Target, a bacterial GRAM domain-containing protein: MKIDLAPNEKLLREGAANLQRGLETVGGRLVLTDSRLVFSSHAFNVRTGTTDIPLSAVQSVRPCWTRFLGLFPLMPNSLAVATESGDHRFVLSGRSAWADAIGSAVSRLRA

Starting minibinder: SREKIEWVLKNIAIVAFLMKAVKRYMPGPLGRKAYRFLKNQMPIALEELEEEEEEEEEEEEEN

Here is the predicted structure of the unmutated complex.
Amino acid sequence: MKIDLAPNEKLLREGAANLQRGLETVGGRLVLTDSRLVFSSHAFNVRTGTTDIPLSAVQSVRPCWTRFLGLFPLMPNSLAVATESGDHRFVLSGRSAWADAIGSAVSRLRA
Amino acid sequence: SREKIEWVLKNIAIVAFLMKAVKRYMPGPLGRKAYRFLKNQMPIALEELEEEEEEEEEEEEEN
Repeated sequence: MKIDLAPNEKLLREGAANLQRGLETVGGRLVLTDSRLVFSSHAFNVRTGTTDIPLSAVQSVRPCWTRFLGLFPLMPNSLAVATESGDHRFVLSGRSAWADAIGSAVSRLRA
Repeated sequence: SREKIEWVLKNIAIVAFLMKAVKRYMPGPLGRKAYRFLKNQMPIALEELEEEEEEEEEEEEEN
């Protein structure tokens, strides 16, 4: 188990994802809870390979194209999660379901 | 949807083709990054295919 949940934190969705960093992607798992969106890398370091985004920091979630070599659109299967510190782009299966789940969780938090 | 299944299968084939081309023609550090990028797409695409096939089977059973 790569991601530690708080005692009252509820898991809403989990799945395989790639986090895009420039020309590279990092493979891992994306987890949505009732308070945050967390990416944990498989490959290098459990403790330092985690990207933790509080849902309170999420400004928008936008579908976008996954780009090969940073230029060539390959597939329309990425989500850009905009935050105060910048965008986090995730390559996903079931992109619409992820977008709906994240949007619903953000709405419930802010309601 | 059968159309989405066919589209995902086409993309899997394209990614596989590009992986072979990169491995053969781009042996340097950029090629290794490109290969890893493409390799990481494969499990995502396969999961999408499995999800779409399960949805299609469920829809057929309901009807």

All structures were predicted, and every binding outcome was inferred from them rather than measured.

## Step 1: Position 37

Tyrosine in place of Phe37, in the binder's second helix, was predicted to be severely damaging relative to the reference (the best design so far, here the starting one). Phenylalanine had lain against target Thr25, Thr66, Arg67, Phe68 and Leu74. With just a hydroxyl added, the binder could not be placed reliably.

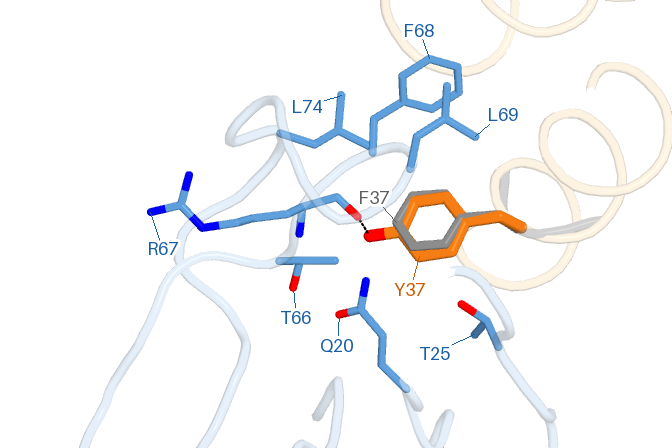
Tyrosine (orange) in place of binder Phe37 (gray), with target residues including Thr25, Arg67 and Phe68 in blue. Throughout, dashed lines are the polar contacts of just the one model drawn; some don't hold up in repeat predictions, and the text doesn't count them.

## Step 2: Position 38

Methionine in place of Leu38, also in the second helix, made the design much less likely to bind, by the model. Leucine had rested on target Phe68. Methionine is similarly hydrophobic, though longer and more flexible, and no dependable complex emerged to explain the loss.

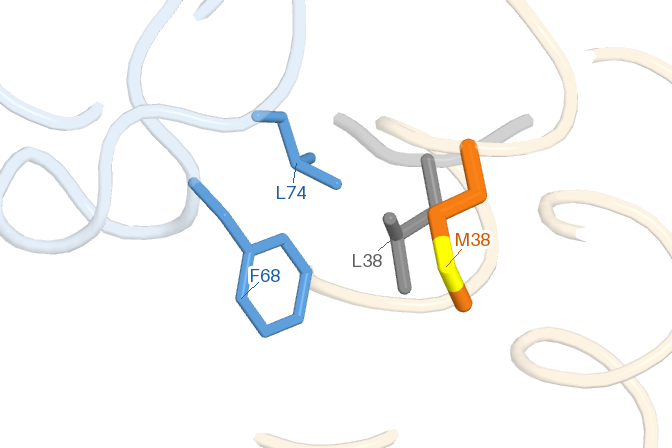
Methionine in place of binder Leu38, with target Phe68 and Leu74.

## Step 3: Position 45

Leucine in place of Ala45, in the second helix, was predicted to improve binding greatly. Alanine had made no consistent contact, whereas leucine reached target Met75, probably burying hydrophobic surface beyond the reach of a methyl group. Binder Gln41 also met Met75, and binder Phe37 added target Gln20. This design became the reference.

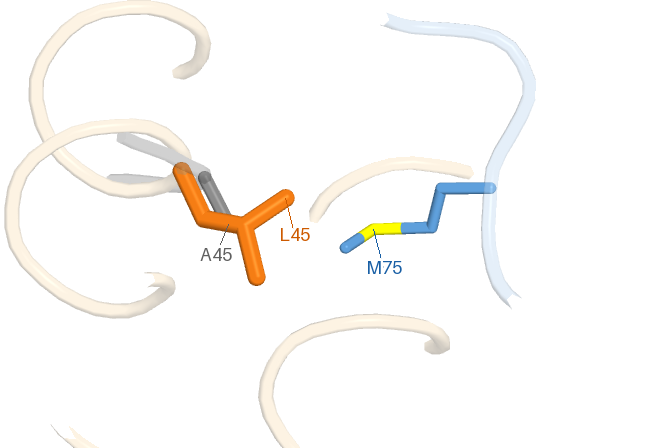
Leucine in place of binder Ala45, with target Met75.

## Step 4: Position 44

Tryptophan in place of Ile44, in the second helix, was predicted to impair binding severely. Isoleucine had nestled against target Ala16, Ala17, Asn18, Val91, Leu92 and Ser93. The variant had no trustworthy bound arrangement, perhaps because the rigid indole was too bulky for that site.

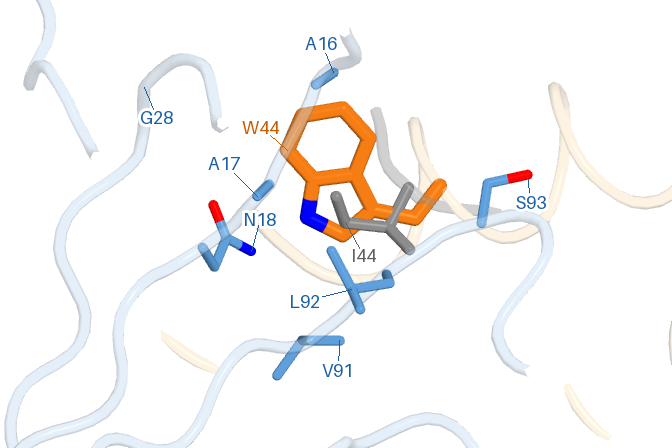
Tryptophan in place of binder Ile44, with target Ala16 to Asn18 and Val91 to Ser93.

## Step 5: Positions 14 and 40

Lysine in place of Ile14, in the first helix, and leucine in place of Asn40, in the second, were together predicted to be advantageous. Where isoleucine had only grazed target Leu74, lysine lay against it and hydrogen-bonded to its backbone. Leu40 kept the main-chain hydrogen bond to target Asn18 and extended the packing from target Thr25 to Val26 and Gly27. Binder Arg36 also gained a hydrogen bond to the Thr25 backbone. Neither swap could be credited alone, and both entered the reference.

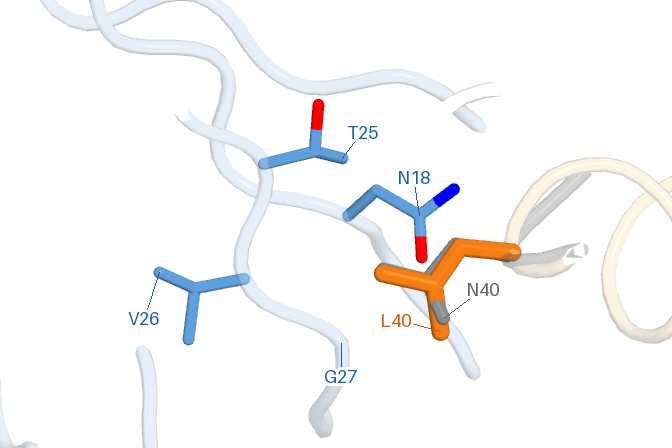
Leucine in place of binder Asn40, with target Asn18, Thr25, Val26 and Gly27.

## Step 6: Positions 37 and 44

With methionine in place of Phe37 and arginine in place of Ile44, the design was less likely to bind, by the model. Of the ring's partners, methionine retained only target Thr25. Arginine hydrogen-bonded to target Ser93 but gave up Ala17 and Asn18. The new polar bonds apparently did not make up for the lost packing, and neither swap was kept.

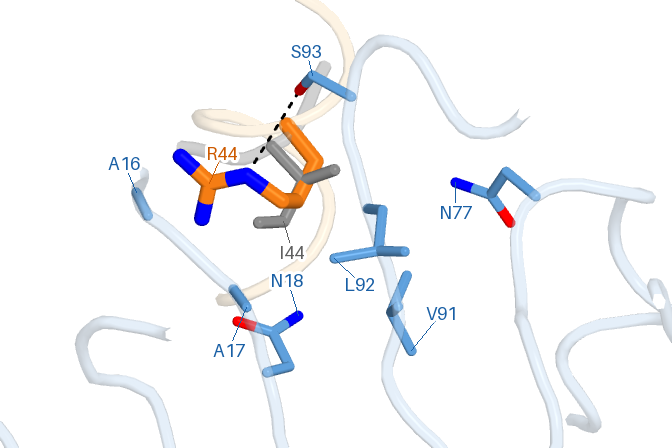
Arginine in place of binder Ile44, with target Ala16, Val91, Leu92 and Ser93.

## Step 7: Positions 37 and 44

Leucine in place of Phe37, combined with valine in place of Ile44, was predicted to be highly damaging. On the target, leucine touched only Phe68, and valine only Leu92 and Ser93. Both are smaller than the residues they replaced, suggesting that hydrophobicity was not enough without the size and shape to fill these sites.

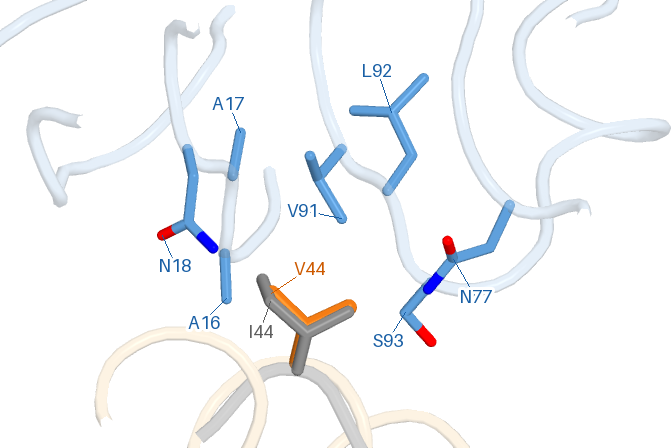
Valine in place of binder Ile44, with target Ala16 to Asn18 and Val91 to Ser93.

## Step 8: Position 11

Tyrosine in place of Asn11, in the first helix, was predicted to be tolerated. It preserved the contact with target Met75 and added Pro76, which binder Trp7 no longer touched. One aromatic contact seemed simply to replace another, and the reference stayed unchanged.

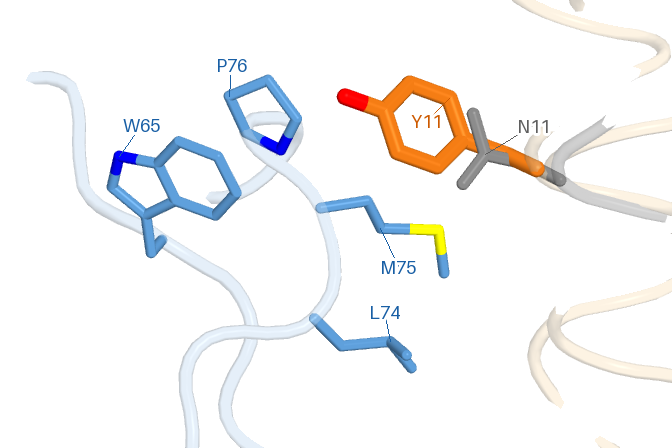
Tyrosine in place of binder Asn11, with target Met75 and Pro76.

## Step 9: Position 37

Glutamine in place of Phe37 was predicted to impair binding. It still met target Thr25 and Phe68 and formed hydrogen bonds to the backbone of Arg67 and Leu69, but packing against Gln20, Thr66, Arg67 and Leu74 disappeared. The amide appeared to be an incomplete substitute for the ring's broad surface.

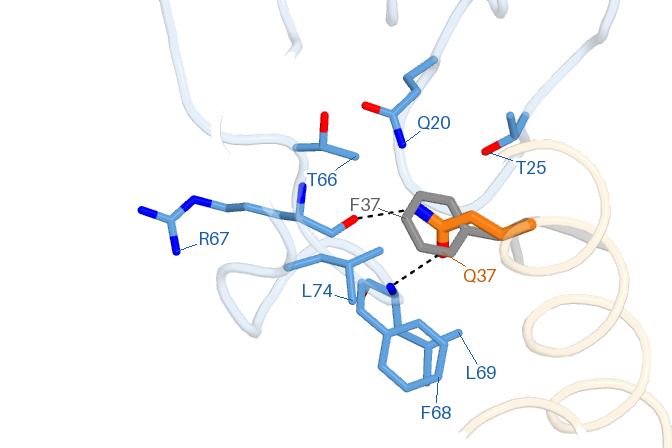
Glutamine in place of binder Phe37, with target Thr25, Arg67, Phe68 and Leu69.

## Step 10: Position 37

Tyrosine in place of Phe37, now on the reference from step 5, again left the design far less likely to bind, by the model. Tyrosine hydrogen-bonded to the backbone of target Arg67 and stayed against Thr25, Arg67 and Phe68, but lost Gln20, Thr66 and Leu74. Binder Val22, Leu30 and Leu40 also shed contacts, so accommodating the hydroxyl may have shifted the binder.

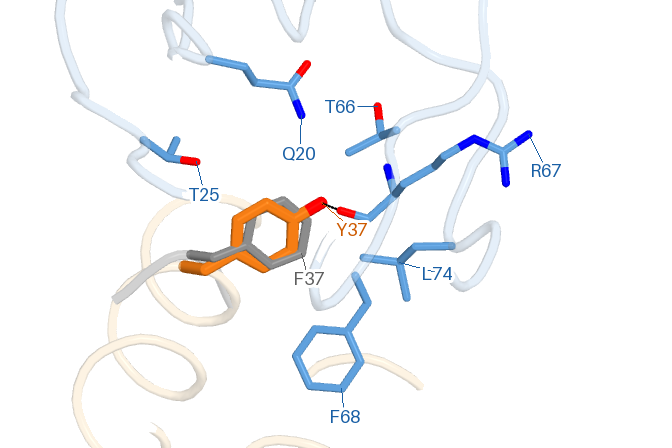
Tyrosine in place of binder Phe37, with target Gln20, Thr25, Thr66 to Phe68, and Leu74.

## Step 11: Position 40

Aspartate in place of Leu40 was predicted to be damaging. The main-chain bond to target Asn18 and the packing on Thr25 survived, but contact with Val26 and Gly27 was lost, as was binder Arg36's hydrogen bond. A short, charged side chain probably covered this target strand less well than leucine.

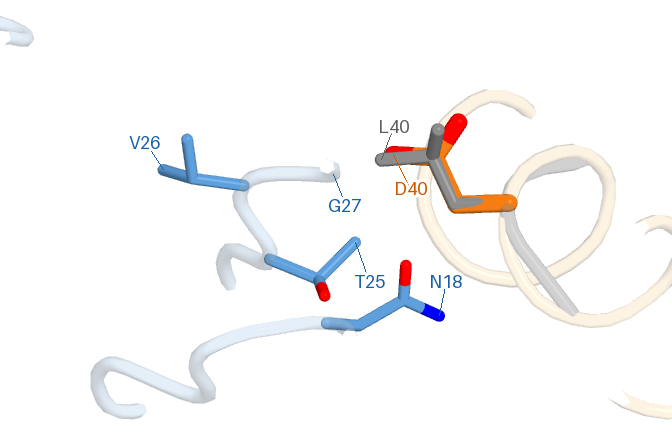
Aspartate in place of binder Leu40, with target Asn18 and Thr25 to Gly27.

## Step 12: Positions 11 and 33

Arginine in place of Asn11 and isoleucine in place of Lys33, the latter in the second helix, left predicted binding about the same. Arginine maintained the contact with target Met75. Isoleucine traded lysine's salt bridge to target Glu24 for hydrophobic contact with Leu23, while binder Lys14 lost its hydrogen bond. Neither polar interaction seemed essential, and the reference was retained.

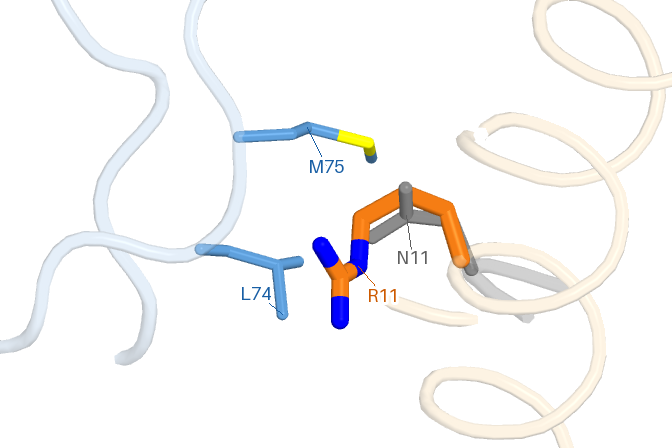
Arginine in place of binder Asn11, with target Leu74 and Met75.

## Step 13: Positions 38 and 51

Valine in place of Leu38 and glutamine in place of Glu51, both in the second helix, were predicted to be tolerated but were not adopted. Valine still touched target Phe68, and glutamine still hydrogen-bonded to target Ser93, a role that needs no charge. New contacts from binder Leu18 and Met26 to target Phe68 and Leu69, respectively, brought no evident benefit.

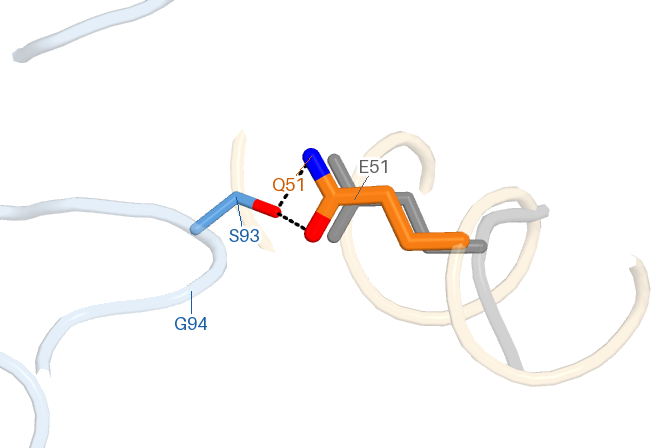
Glutamine in place of binder Glu51, with target Ser93 and Gly94.

## Step 14: Position 44

Arginine in place of Ile44, this time alone, was predicted to impair binding. It kept isoleucine's target partners except Ser93 and hydrogen-bonded to Asn18. However, binder Glu48 lost its hydrogen bonds to target Ser93, and binder Leu40 lost target Gly27. Fitting a long, charged group into this largely nonpolar site may have disturbed its neighbors.

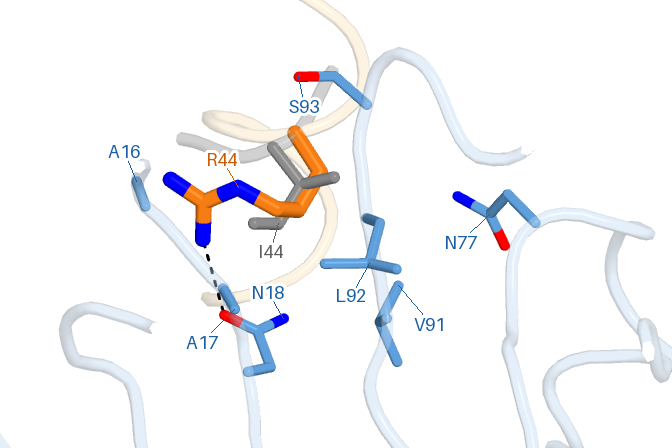
Arginine in place of binder Ile44, with target Ala16 to Asn18 and Val91 to Ser93.

## Step 15: Positions 48 and 51

With leucine in place of both Glu48 and Glu51, in the second helix, the design was about as likely to bind, by the model. The glutamates' hydrogen bonds to target Ser93 and Gly94 vanished, leaving Leu48 against Ser93 and Leu51 scarcely reaching it. Binder Ile44 and Glu47 formed new hydrogen bonds to Ser93, possibly compensating. The reference stood.

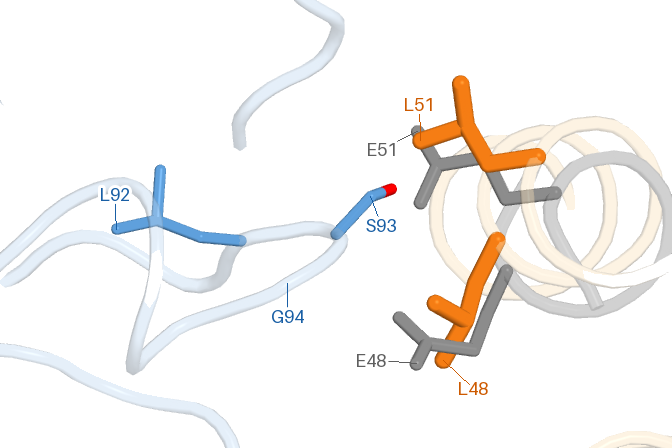
Leucines in place of binder Glu48 and Glu51, with target Leu92, Ser93 and Gly94.

## Step 16: Positions 36 and 51

Lysine in place of Arg36, in the second helix, and serine in place of Glu51 were predicted to be neutral and were not carried forward. Lysine reproduced arginine's hydrogen bond to the backbone of target Thr25. The shorter serine only brushed target Ser93, suggesting that glutamate's bond there contributed little.

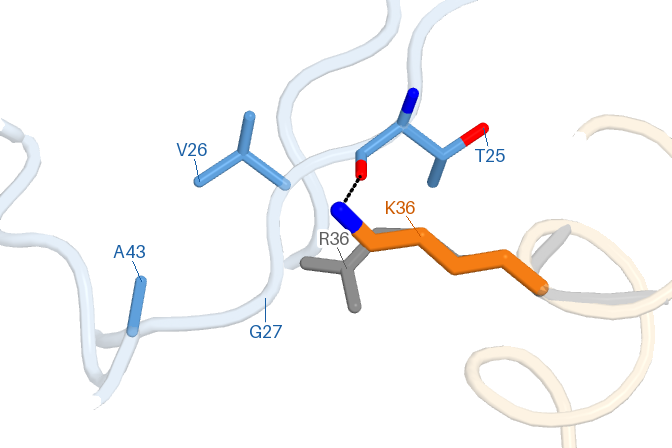
Lysine in place of binder Arg36, with target Thr25, Val26 and Gly27.

## Step 17: Positions 38 and 51

Tryptophan in place of Leu38, with isoleucine in place of Glu51, was predicted to impair binding sharply. Tryptophan reached target Leu74 as well as Phe68, but binder Lys14 and Val22 lost their respective holds on those residues. Isoleucine met target Ser93 without a hydrogen bond. Since position 51 had accepted other swaps, crowding by tryptophan was the likelier cause, though it was not tested alone.

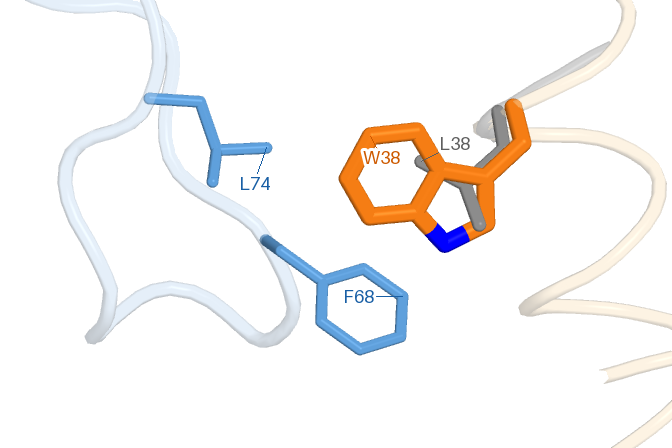
Tryptophan in place of binder Leu38, with target Phe68 and Leu74.

## Step 18: Positions 37 and 48

Arginine in place of Phe37 and aspartate in place of Glu48 were predicted to be strongly damaging. Arginine exchanged all the ring's packing for a hydrogen bond to target Thr25, and binder Lys33 lost its salt bridge. Aspartate preserved most of glutamate's interactions with target Ser93 and Gly94, making position 37 the more probable source of the loss.

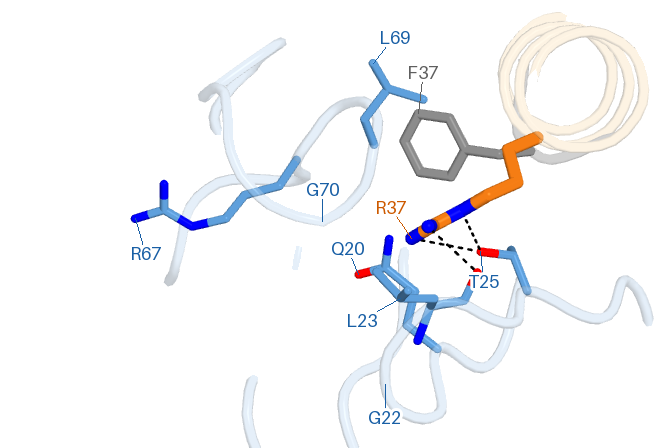
Arginine in place of binder Phe37, with target Gln20, Thr25, Arg67 and Leu69.

## Final design and target preferences

The best design was the reference from step 5, carrying lysine in place of Ile14, leucine in place of Asn40 and leucine in place of Ala45. By the model, it was far more likely to bind than the starting design, and its interface was predicted with confidence.

Final sequence: SREKIEWVLKNIAKVAFLMKAVKRYMPGPLGRKAYRFLKLQMPILLEELEEEEEEEEEEEEEN

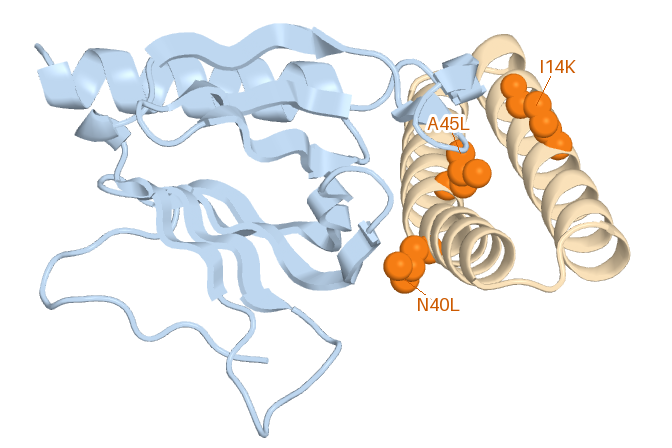
The final complex, with the target pale blue, the binder pale orange and the side chains changed from the start as orange spheres.

The predictions favored an interface carried by hydrophobic residues of the binder's second helix. Phe37 suited the site around target Thr25, Phe68 and Leu74, and Ile44 the site formed by target Ala16 to Asn18 and Val91 to Ser93. Every design that altered either fared worse, even with new hydrogen bonds. Leucine at binder position 45, against target Met75, gave the only gain traceable to a single swap. Leucine at 40, along target Thr25 to Gly27, and lysine at 14, beside target Leu74, were favored as a pair, while position 38 suited a compact, branched side chain such as leucine or valine.

Binder positions 11, 33, 36, 48 and 51 accepted changes without predicted gain. The predictions argued against polar or smaller residues at 37, including tyrosine with its extra hydroxyl, against tryptophan or arginine at 44, against aspartate at 40, and against methionine and probably tryptophan at 38.